Side-chain swaps in a minibinder against a sulfotransferase domain-containing protein

The target was a sulfotransferase domain-containing protein from Alphaproteobacteria.

Target sequence: MRLLVYGMQSSGATAFAQVLAQRPGCVALVDIPNNYAAPRVTTPLDFIAKVVVTTAYPLAVHVERFRPDKIVLLLRDPRDTYASLRTKAYRHHAGLMDEKFQLLEQVFGARDQFVAVIHYEDLVARDPAVISALARLGWPIAEEYFQFRRSYDELLGSLWAAEPSLQEEMDIVFGNARGGELTARFRDKPWDAALEAQVDALCPSLLAHYRARRRAAGSP

Starting minibinder sequence: MSLAEKVEETIAKLEKVKTKEELLKILDEDVKPVIKEYSKLPGYEDGTVVQLQDIIEEAKSIDPNDLESLEEYTMVSMKSLAEIYYSVKRAE

Computed backbone of the complex, before any changes:
């Protein structure tokens, strides 16, 4: 099965793809350069690829090239994503940051096209609903997958063995999920009125969705 | 020398960076001229230009002993220049 993970930079998409890449015998491209599309692959093995929301490559281009059997959307509270990404040197990689957030709003609006919509906060919490959703789509995960026993370098080695032509095309595989576990620590940040207003301007429906989720959970 | 060749040479210099002083010199002497030339081309990517301009300013404030930040800014500069390289090559 070819599985595509789609989400915003700084939404935990690389770490989520790394969790999925722990599946025995699968091939994984957990970090594709943002200015490249998910490639056509020839291996019959289970394959996980992760791409992010960019203005350089619409989702349709990734779908046409990679031909995923299933696409999973990863969402994170857009206030947390925005606060995290604006501090990164790579915030404008493959598109202006604010334009990518406007595109994320459109992606949220079209979310019915995805086989599952996973909330980063629920994944961090090991919510049984996330576990069940992944099992239902045919990509079950186990608790040990969160330990990343298949390292990033091991995943690269298996990728080059399965798809040697990609190594020439992609001189450098970007991204690093080393050393970090998925955490909710950033949920403890003080409320920022200016940040809230900016995110509301860029992602009004996605922000409203998260406000509703937080009210239902009894959080601010 | 073509813009693509200038970009390749600049990436090669960035690969050897060990210090903040080395990074700032390359950003000022090599990256700024690349940005200027690239931004004149039809269909240039605004995000790539803004990212490199922000790196040039923000790198001035890196703690010289913060090797993680130095590596991050160096790596992102190289990735952004690679975007310019492929953009120029597709147009040729």
């Amino acid at each position: 099965m070819r599985l595509l993970v789609y989400g915003m930079q700084s939404s935990g998409a690389t770490a989520f793809a790394q969790v999925l890449a722990q599946r025995p015998g699968c091939v994984a491209l957990v970090d594709i350069p943002n200015n490249y599309a998910a490639p056509r692959v020839t291996t019959p093995l289970d394959f996980i690829a992760k791409v992010v929301v960019t203005t350089a490559y619409p989702l349709a281009v990734h779908v046409e090239r990679f031909r995923p059997d299933k696409i999973v959307l990863l969402l994170r509270d857009p206030r947390d994503t925005y606060a995290s990404l604006r501090t990164k040197a790579y915030r404008h990689h493959a598109g202006l940051m604010d334009e990518k957030f406007q595109l994320l709003e459109q992606v949220f609006g079209a979310r019915d096209q995805f086989v599952a919509v996973i909330h980063y906060e629920d994944l961090v919490a090991r919510d049984p609903a996330v576990i069940s959703a992944l099992a239902r789509l045919g990509w079950p995960i186990a608790e040990e997958y969160f330990q990343f026993r298949r390292s990033y370098d091991e995943l690269l080695g298996s990728l080059w063995a399965a798809e040697p032509s990609l190594q020439e095309e992609m001189d450098i595989v970007f991204g690093n999920a080393r050393g970090g576990e998925l955490t909710a620590r950033f949920r403890d940040k003080p409320w920022d009125a200016a940040l809230e207003a900016q995110v509301d301007a860029l992602c009004p429906s996605l922000l409203a969705h998260y406000r509703a989720r937080r009210r239902a959970a009894g959080s601010p | 020398m073509s813009l693509a060749e200038k970009v390749e040479e600049t990436i090669a210099k960035l690969e050897k960076v060990k210090t903040k002083e080395e990074l700032l010199k390359i950003l000022d002497e090599d990256v700024k001229p690349v940005i200027k030339e690239y931004s004149k081309l039809p269909g240039y990517e605004d995000g790539t230009v803004v990212q490199l301009q922000d790196i040039i300013e923000e790198a001035k404030s890196i703690d010289p002993n913060d090797l993680e930040s130095l590596e991050e800014y160096t790596m992102v500069s190289m990735k952004s220049l690679a975007e310019i390289y492929y953009s120029v090559k597709r147009a040729e």

All structures and binding effects described here were predicted by computation, and none was measured.

The first variant, bearing Glu83Tyr, was predicted to engage the target more tightly than the starting design. On binder helix 4, Glu83 had rested against target Asn35 and His93, with hydrogen bonds to His93 and the Ala94 backbone. Tyrosine gave up those bonds and lay against target Asn35, Ala56 and Tyr57, suggesting that a broad ring suited this patch. Nearby, binder Lys79 and Tyr86 gained hydrogen bonds to the target. This variant became the incumbent, the best design so far and the base for further swaps.

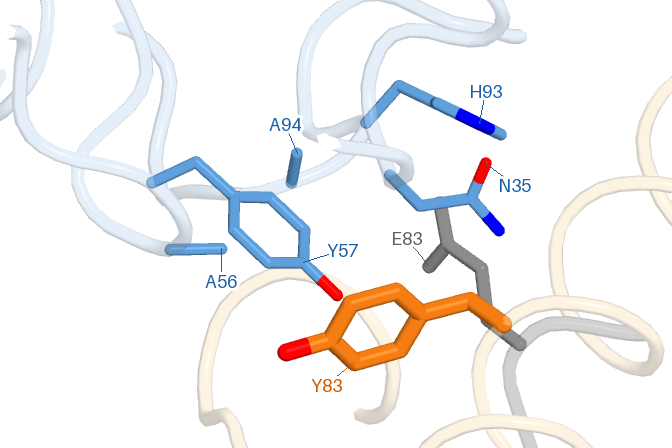
Glu83Tyr, with the old side chain gray, the new one orange, and target Asn35, Ala56, Tyr57, His93 and Ala94 blue. Dashes in these pictures mark polar contacts in a single prediction; some don't hold up in repeat predictions, and the text doesn't count them.

The predicted affinity with Ala82Ser trailed that of the incumbent. Ala82 on binder helix 4 had sat against target Val173, whereas serine only grazed target Asn35. The hydrogen bonds just gained by binder Lys79 and Tyr86 disappeared, as did the contact of binder Tyr83 with target Tyr57. A polar hydroxyl was probably a poorer partner for valine than a methyl group.

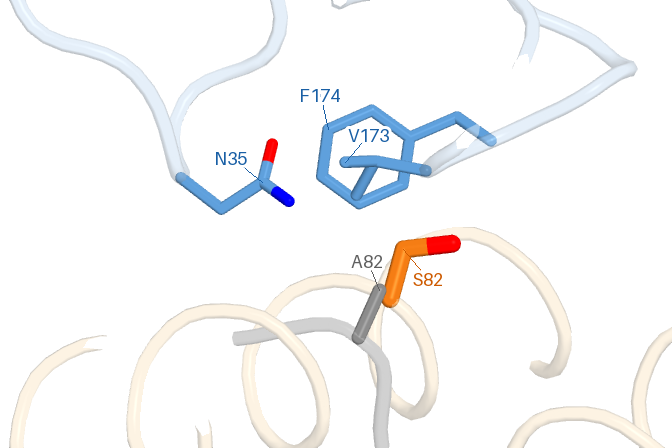
Ala82Ser beside target Asn35, Val173 and Phe174.

Gly47Ala/Tyr83Asp/Tyr86Pro was expected to strengthen the complex greatly. On binder helix 3, Ala47 settled against target Gly95 and Leu96, which glycine had only brushed. On helix 4, Asp83 replaced ring packing with hydrogen bonds to target Asn35 and His93, while Pro86 lost the tyrosine's contacts with target Glu169, Ile172 and Val173. The binder also shifted, its Asp54 gaining a hydrogen bond to target His92 and its Gln51 losing some bonding. The added methyl at position 47 may have filled a gap, but this variant alone could not assign credit. All three swaps were carried forward.

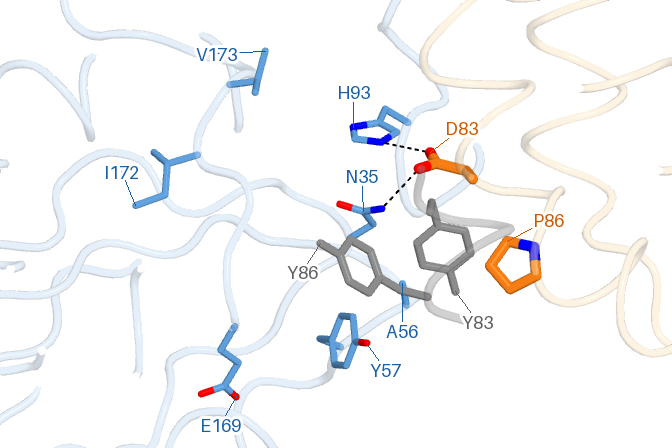
Tyr83Asp and Tyr86Pro with target Asn35, His93, Glu169, Ile172 and Val173 among the residues drawn.

With Ala47Gly/Glu71Lys/Ala91Ser, the binder was predicted to bind far less readily than the incumbent. It could not be placed reliably on the target, so its new contacts were unknown. Binder Glu71 and Ala91, both on helix 4, had made no lasting target contact, while Ala47 had touched target Gly95 and Leu96. That made the missing methyl a reasonable suspect, although the charge reversal or the serine could also have mattered.

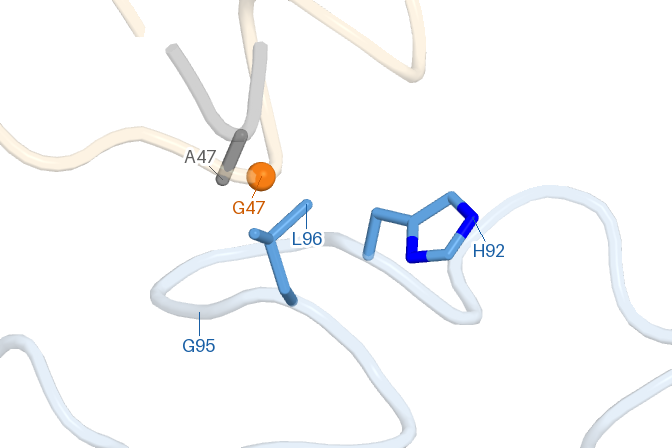
Ala47Gly near target His92, Gly95 and Leu96.

The Val76Met variant bound much worse in the prediction. Val76 on binder helix 4 had nestled against target Ala89 and Tyr90. Methionine kept both partners and also reached target His93, so the contacts alone did not explain the decline. Its longer, flexible chain may have been hard to accommodate where valine already fitted.

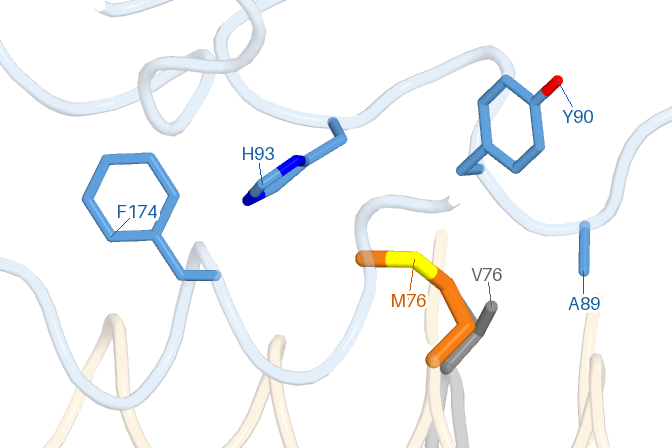
Val76Met with target Ala89, Tyr90, His93 and Phe174.

For Val76Ile, computed binding was also far lower than the incumbent's. Isoleucine preserved valine's branching and added just one carbon, and like methionine it touched target Ala89, Tyr90 and His93. Two larger hydrophobic residues had now fared poorly, which suggested a tight limit on size at this binder position. Touching more of the target did not necessarily mean fitting it better.

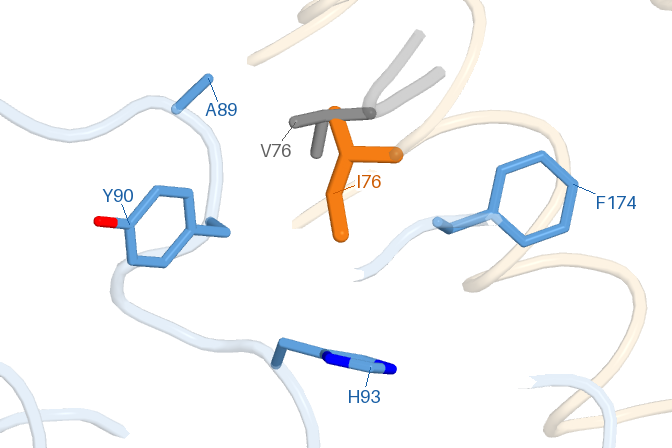
Val76Ile with target Ala89, Tyr90, His93 and Phe174.

The binder bearing Tyr73Val was predicted to engage the target far less tightly than the incumbent. Tyr73 on binder helix 4 had leaned on target Ala89, and the valine variant yielded no dependable bound arrangement. A short, branched side chain probably could not cover the surface reached by the ring, and valine's lower preference for helices may have added to the cost.

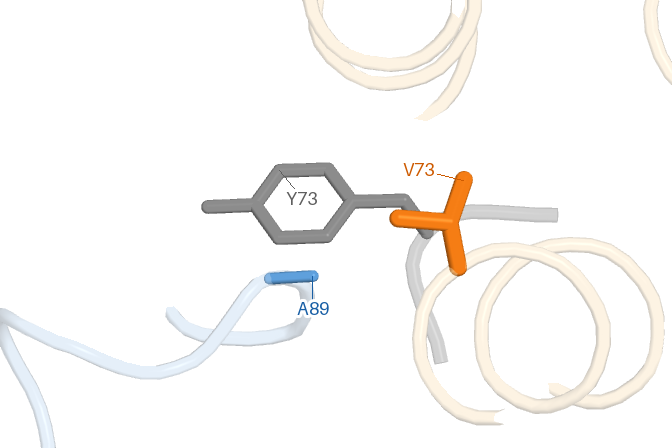
Tyr73Val beside target Ala89.

The modelled affinity conferred by Glu58Ala/Val76Asn/Asp83Thr fell far short of the incumbent's. Previously, Glu58 on binder helix 3 had formed a salt bridge with target Arg91, binder Val76 had met target Ala89 and Tyr90, and binder Asp83 had bonded to target Asn35 and His93. The variant's position on the target was too uncertain to read new contacts. Losing a charge pair and making a nonpolar contact polar were both plausible costs, but the three swaps could not be separated.

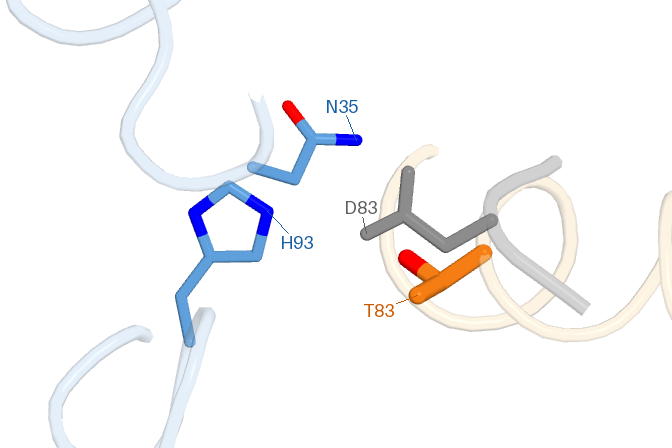
Asp83Thr near target Asn35 and His93, with the variant laid onto the earlier design's pose.

Asp46Gly was expected to leave the strength of the complex about unchanged. Asp46 on binder helix 3 had only skimmed target Leu96, and glycine made no persistent contact. A carboxylate at the edge of a leucine presumably offered little to lose. With no clear gain from the swap, the incumbent kept Asp46.

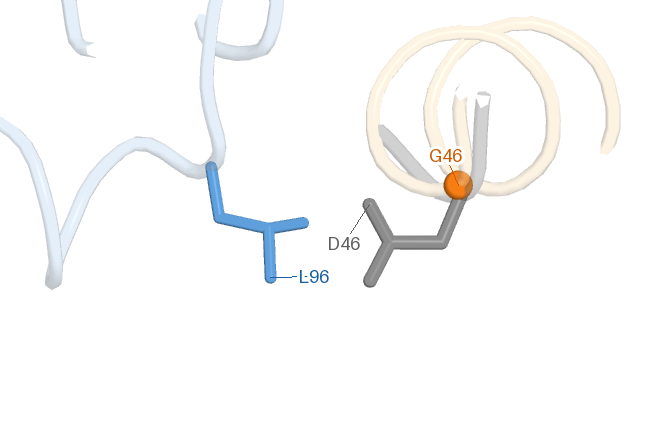
Asp46Gly beside target Leu96.

Carrying Ala47Thr/Gln51Thr/Lys79Met, the binder was predicted to bind less readily. Its Thr47 still met target Gly95 and Leu96, and Met79 on helix 4 reached target His93, where lysine had lacked a regular partner. Gln51 on binder helix 3, however, had lain against target Tyr90 and His92 and hydrogen-bonded to the backbone of His92 and His93. Threonine made only glancing contacts there. The binder moved, and its Asp54 lost the bond to target His92. Shortening residue 51 was a likely cause, though it was not tested alone here.

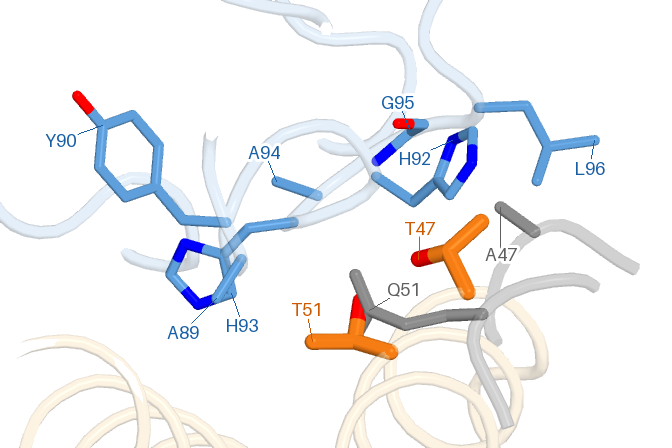
Gln51Thr and Ala47Thr with target Ala89, Tyr90 and His92 through Leu96.

The Asp83Tyr variant bound better in the prediction. Binder Asp83 had hydrogen-bonded to target Asn35 and His93, and the restored tyrosine instead pressed against target Asn35 and Ala94. Tyrosine had now outranked both acidic residues in single swaps, suggesting that covering this surface was worth more than polar bonds that compete with water. The earlier triple swap had therefore probably advanced despite its aspartate. The new incumbent carried Ala47, Tyr83 and Pro86.

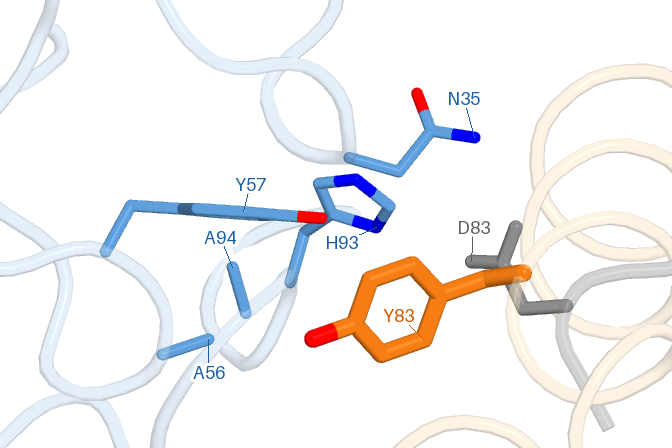
Asp83Tyr with target Asn35, Ala56, Tyr57, His93 and Ala94.

For Ala47Gly alone, predicted binding was far lower. Alanine's snug contact with target Gly95 and Leu96 dwindled to light touches on those residues and His92. Binder Asp46 came to rest on target Leu96, evidently without compensating. This variant isolated the value of one methyl group, which probably filled a small space against the target loop and may also have steadied helix 3 relative to flexible glycine.

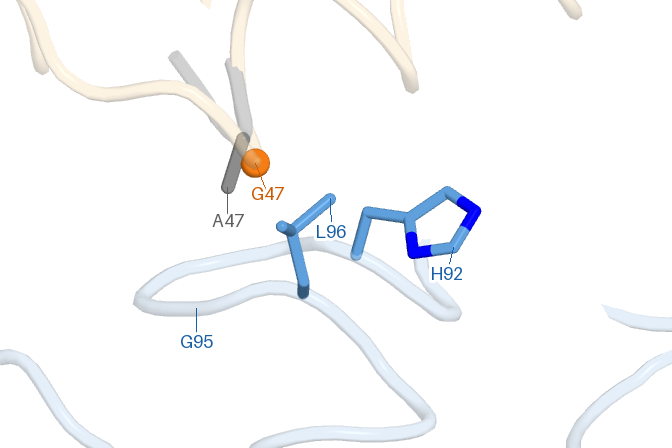
Ala47Gly with target His92, Gly95 and Leu96.

The binder bearing Glu72Leu was modelled as engaging the target less tightly than the incumbent. Glu72 on binder helix 4 had both touched target Ala89 and hydrogen-bonded to its backbone. Leucine, whose side chain could form no such bond, merely brushed target Tyr90. The site appeared to need a polar tip more than extra hydrophobic surface.

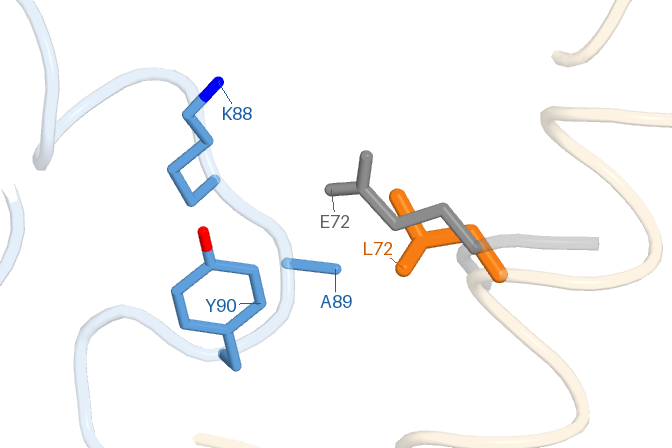
Glu72Leu near target Lys88, Ala89 and Tyr90.

The computed affinity with Gln51Asn lagged far behind the incumbent's. Binder Gln51 had fitted against target Tyr90 and His92 while hydrogen-bonding to the backbone of Arg91, His92 and His93. Asparagine retained only the packing against His92. It offered the same amide on a chain one carbon shorter, so reach was the likely problem: the right chemical group still had to arrive at the right distance and angle.

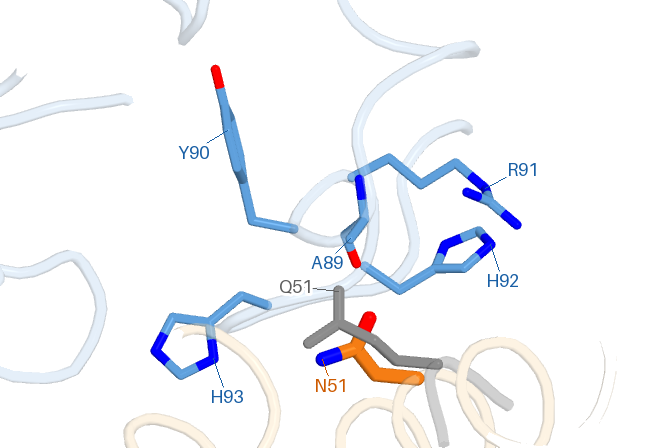
Gln51Asn with target Ala89 through His93.

Glu45Gln/Ala47Asn/Val50Leu was expected to weaken the complex. Binder residue 45, in a loop, lost a faint contact with target Gly95. On binder helix 3, Asn47 stayed against target Gly95 and Leu96 and added a hydrogen bond to the His92 backbone, while Leu50 kept valine's partners, target His92 and Leu96. Binder Gln51 even gained a bond to target His93. These contacts did not account for the decline, although crowding by two larger side chains was possible.

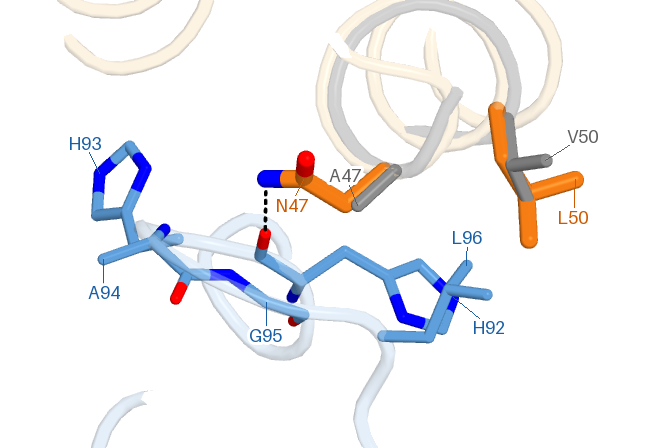
Ala47Asn and Val50Leu with target His92 through Leu96.

With Glu45Asp/Ala47Gly/Tyr83Asp, the binder was predicted to bind far less readily, and no trustworthy placement on the target emerged. The swaps removed the methyl facing target Gly95 and Leu96 and the ring facing target Asn35 and Ala94. The result agreed with the single swaps that had favored binder Ala47 and Tyr83. Any effect of shortening binder Glu45, which had scarcely reached the target, remained unresolved.

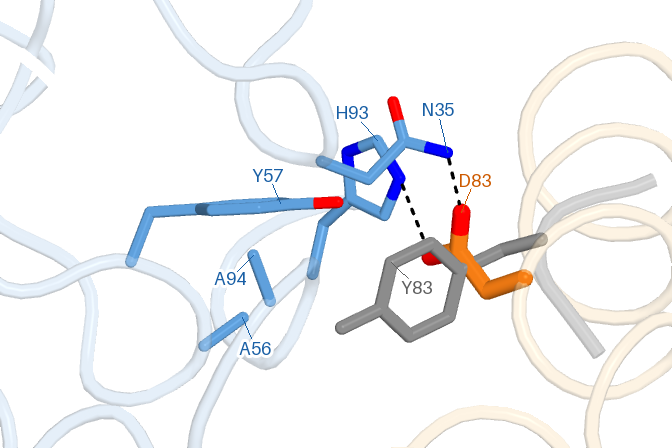
Tyr83Asp with target Asn35, Ala56, Tyr57, His93 and Ala94.

The Glu58Ser variant bound much worse in the prediction. Binder Glu58 had paired with target Arg91, whereas the short, neutral serine found no stable partner. A new contact between binder Glu72 and target Tyr90 did not make up the difference. The salt bridge thus seemed important even though binder Asp54 also paired with that arginine, and the incumbent was retained.

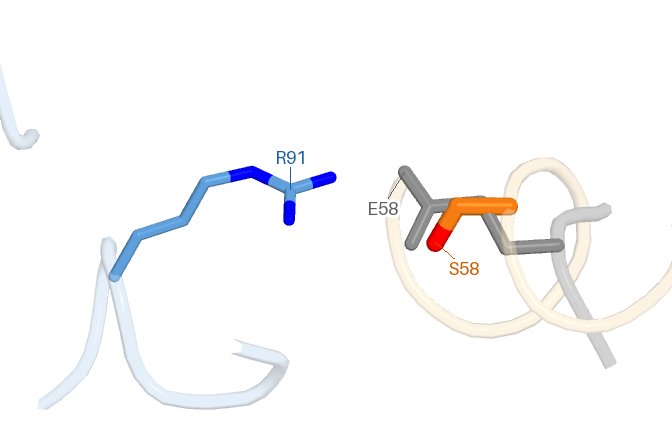
Glu58Ser beside target Arg91.

The best design overall was the incumbent produced by Asp83Tyr. It differed from the start by Gly47Ala/Glu83Tyr/Tyr86Pro and was predicted to bind far better, with a confidently modelled interface.

Final sequence: MSLAEKVEETIAKLEKVKTKEELLKILDEDVKPVIKEYSKLPGYEDATVVQLQDIIEEAKSIDPNDLESLEEYTMVSMKSLAYIYPSVKRAE

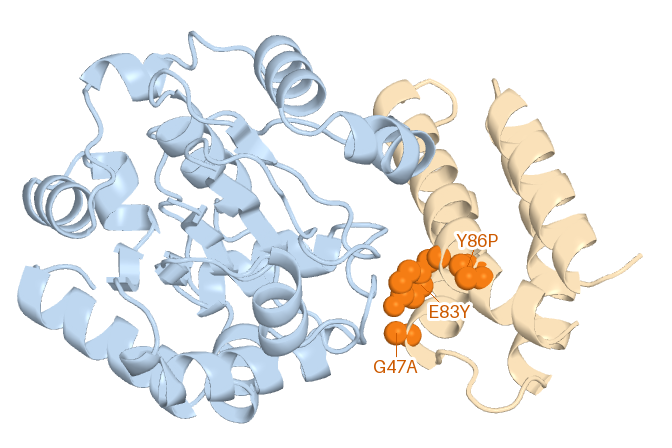
The final complex, with the target pale blue, the binder pale orange, and the side chains changed by Gly47Ala/Glu83Tyr/Tyr86Pro as orange spheres.

The predictions favored a binder whose helices 3 and 4 held the target loop from Ala89 to Leu96. Its polar contacts called for reach and matching chemistry: glutamine at binder position 51 for the loop backbone, glutamate at 58 for target Arg91, and glutamate at 72 for the backbone of target Ala89. Its packing contacts called for the right size: alanine at 47 against target Gly95 and Leu96, valine at 76 against target Ala89 and Tyr90, tyrosine at 73 on target Ala89, and tyrosine at 83 over target Asn35 and Ala94. Binder Val50 and Asp54 also belonged to the interface but were never varied alone. Binder Asp46 appeared dispensable, and the contribution of Pro86 was never isolated.

The changes to avoid, according to the predictions, were glycine at binder position 47, shorter side chains at 51 and 73, loss of the charge at 58, leucine at 72, extra bulk at 76, serine at 82, and an acid in place of the ring at 83. Side chains that matched the available space generally fared better than those that simply added contacts.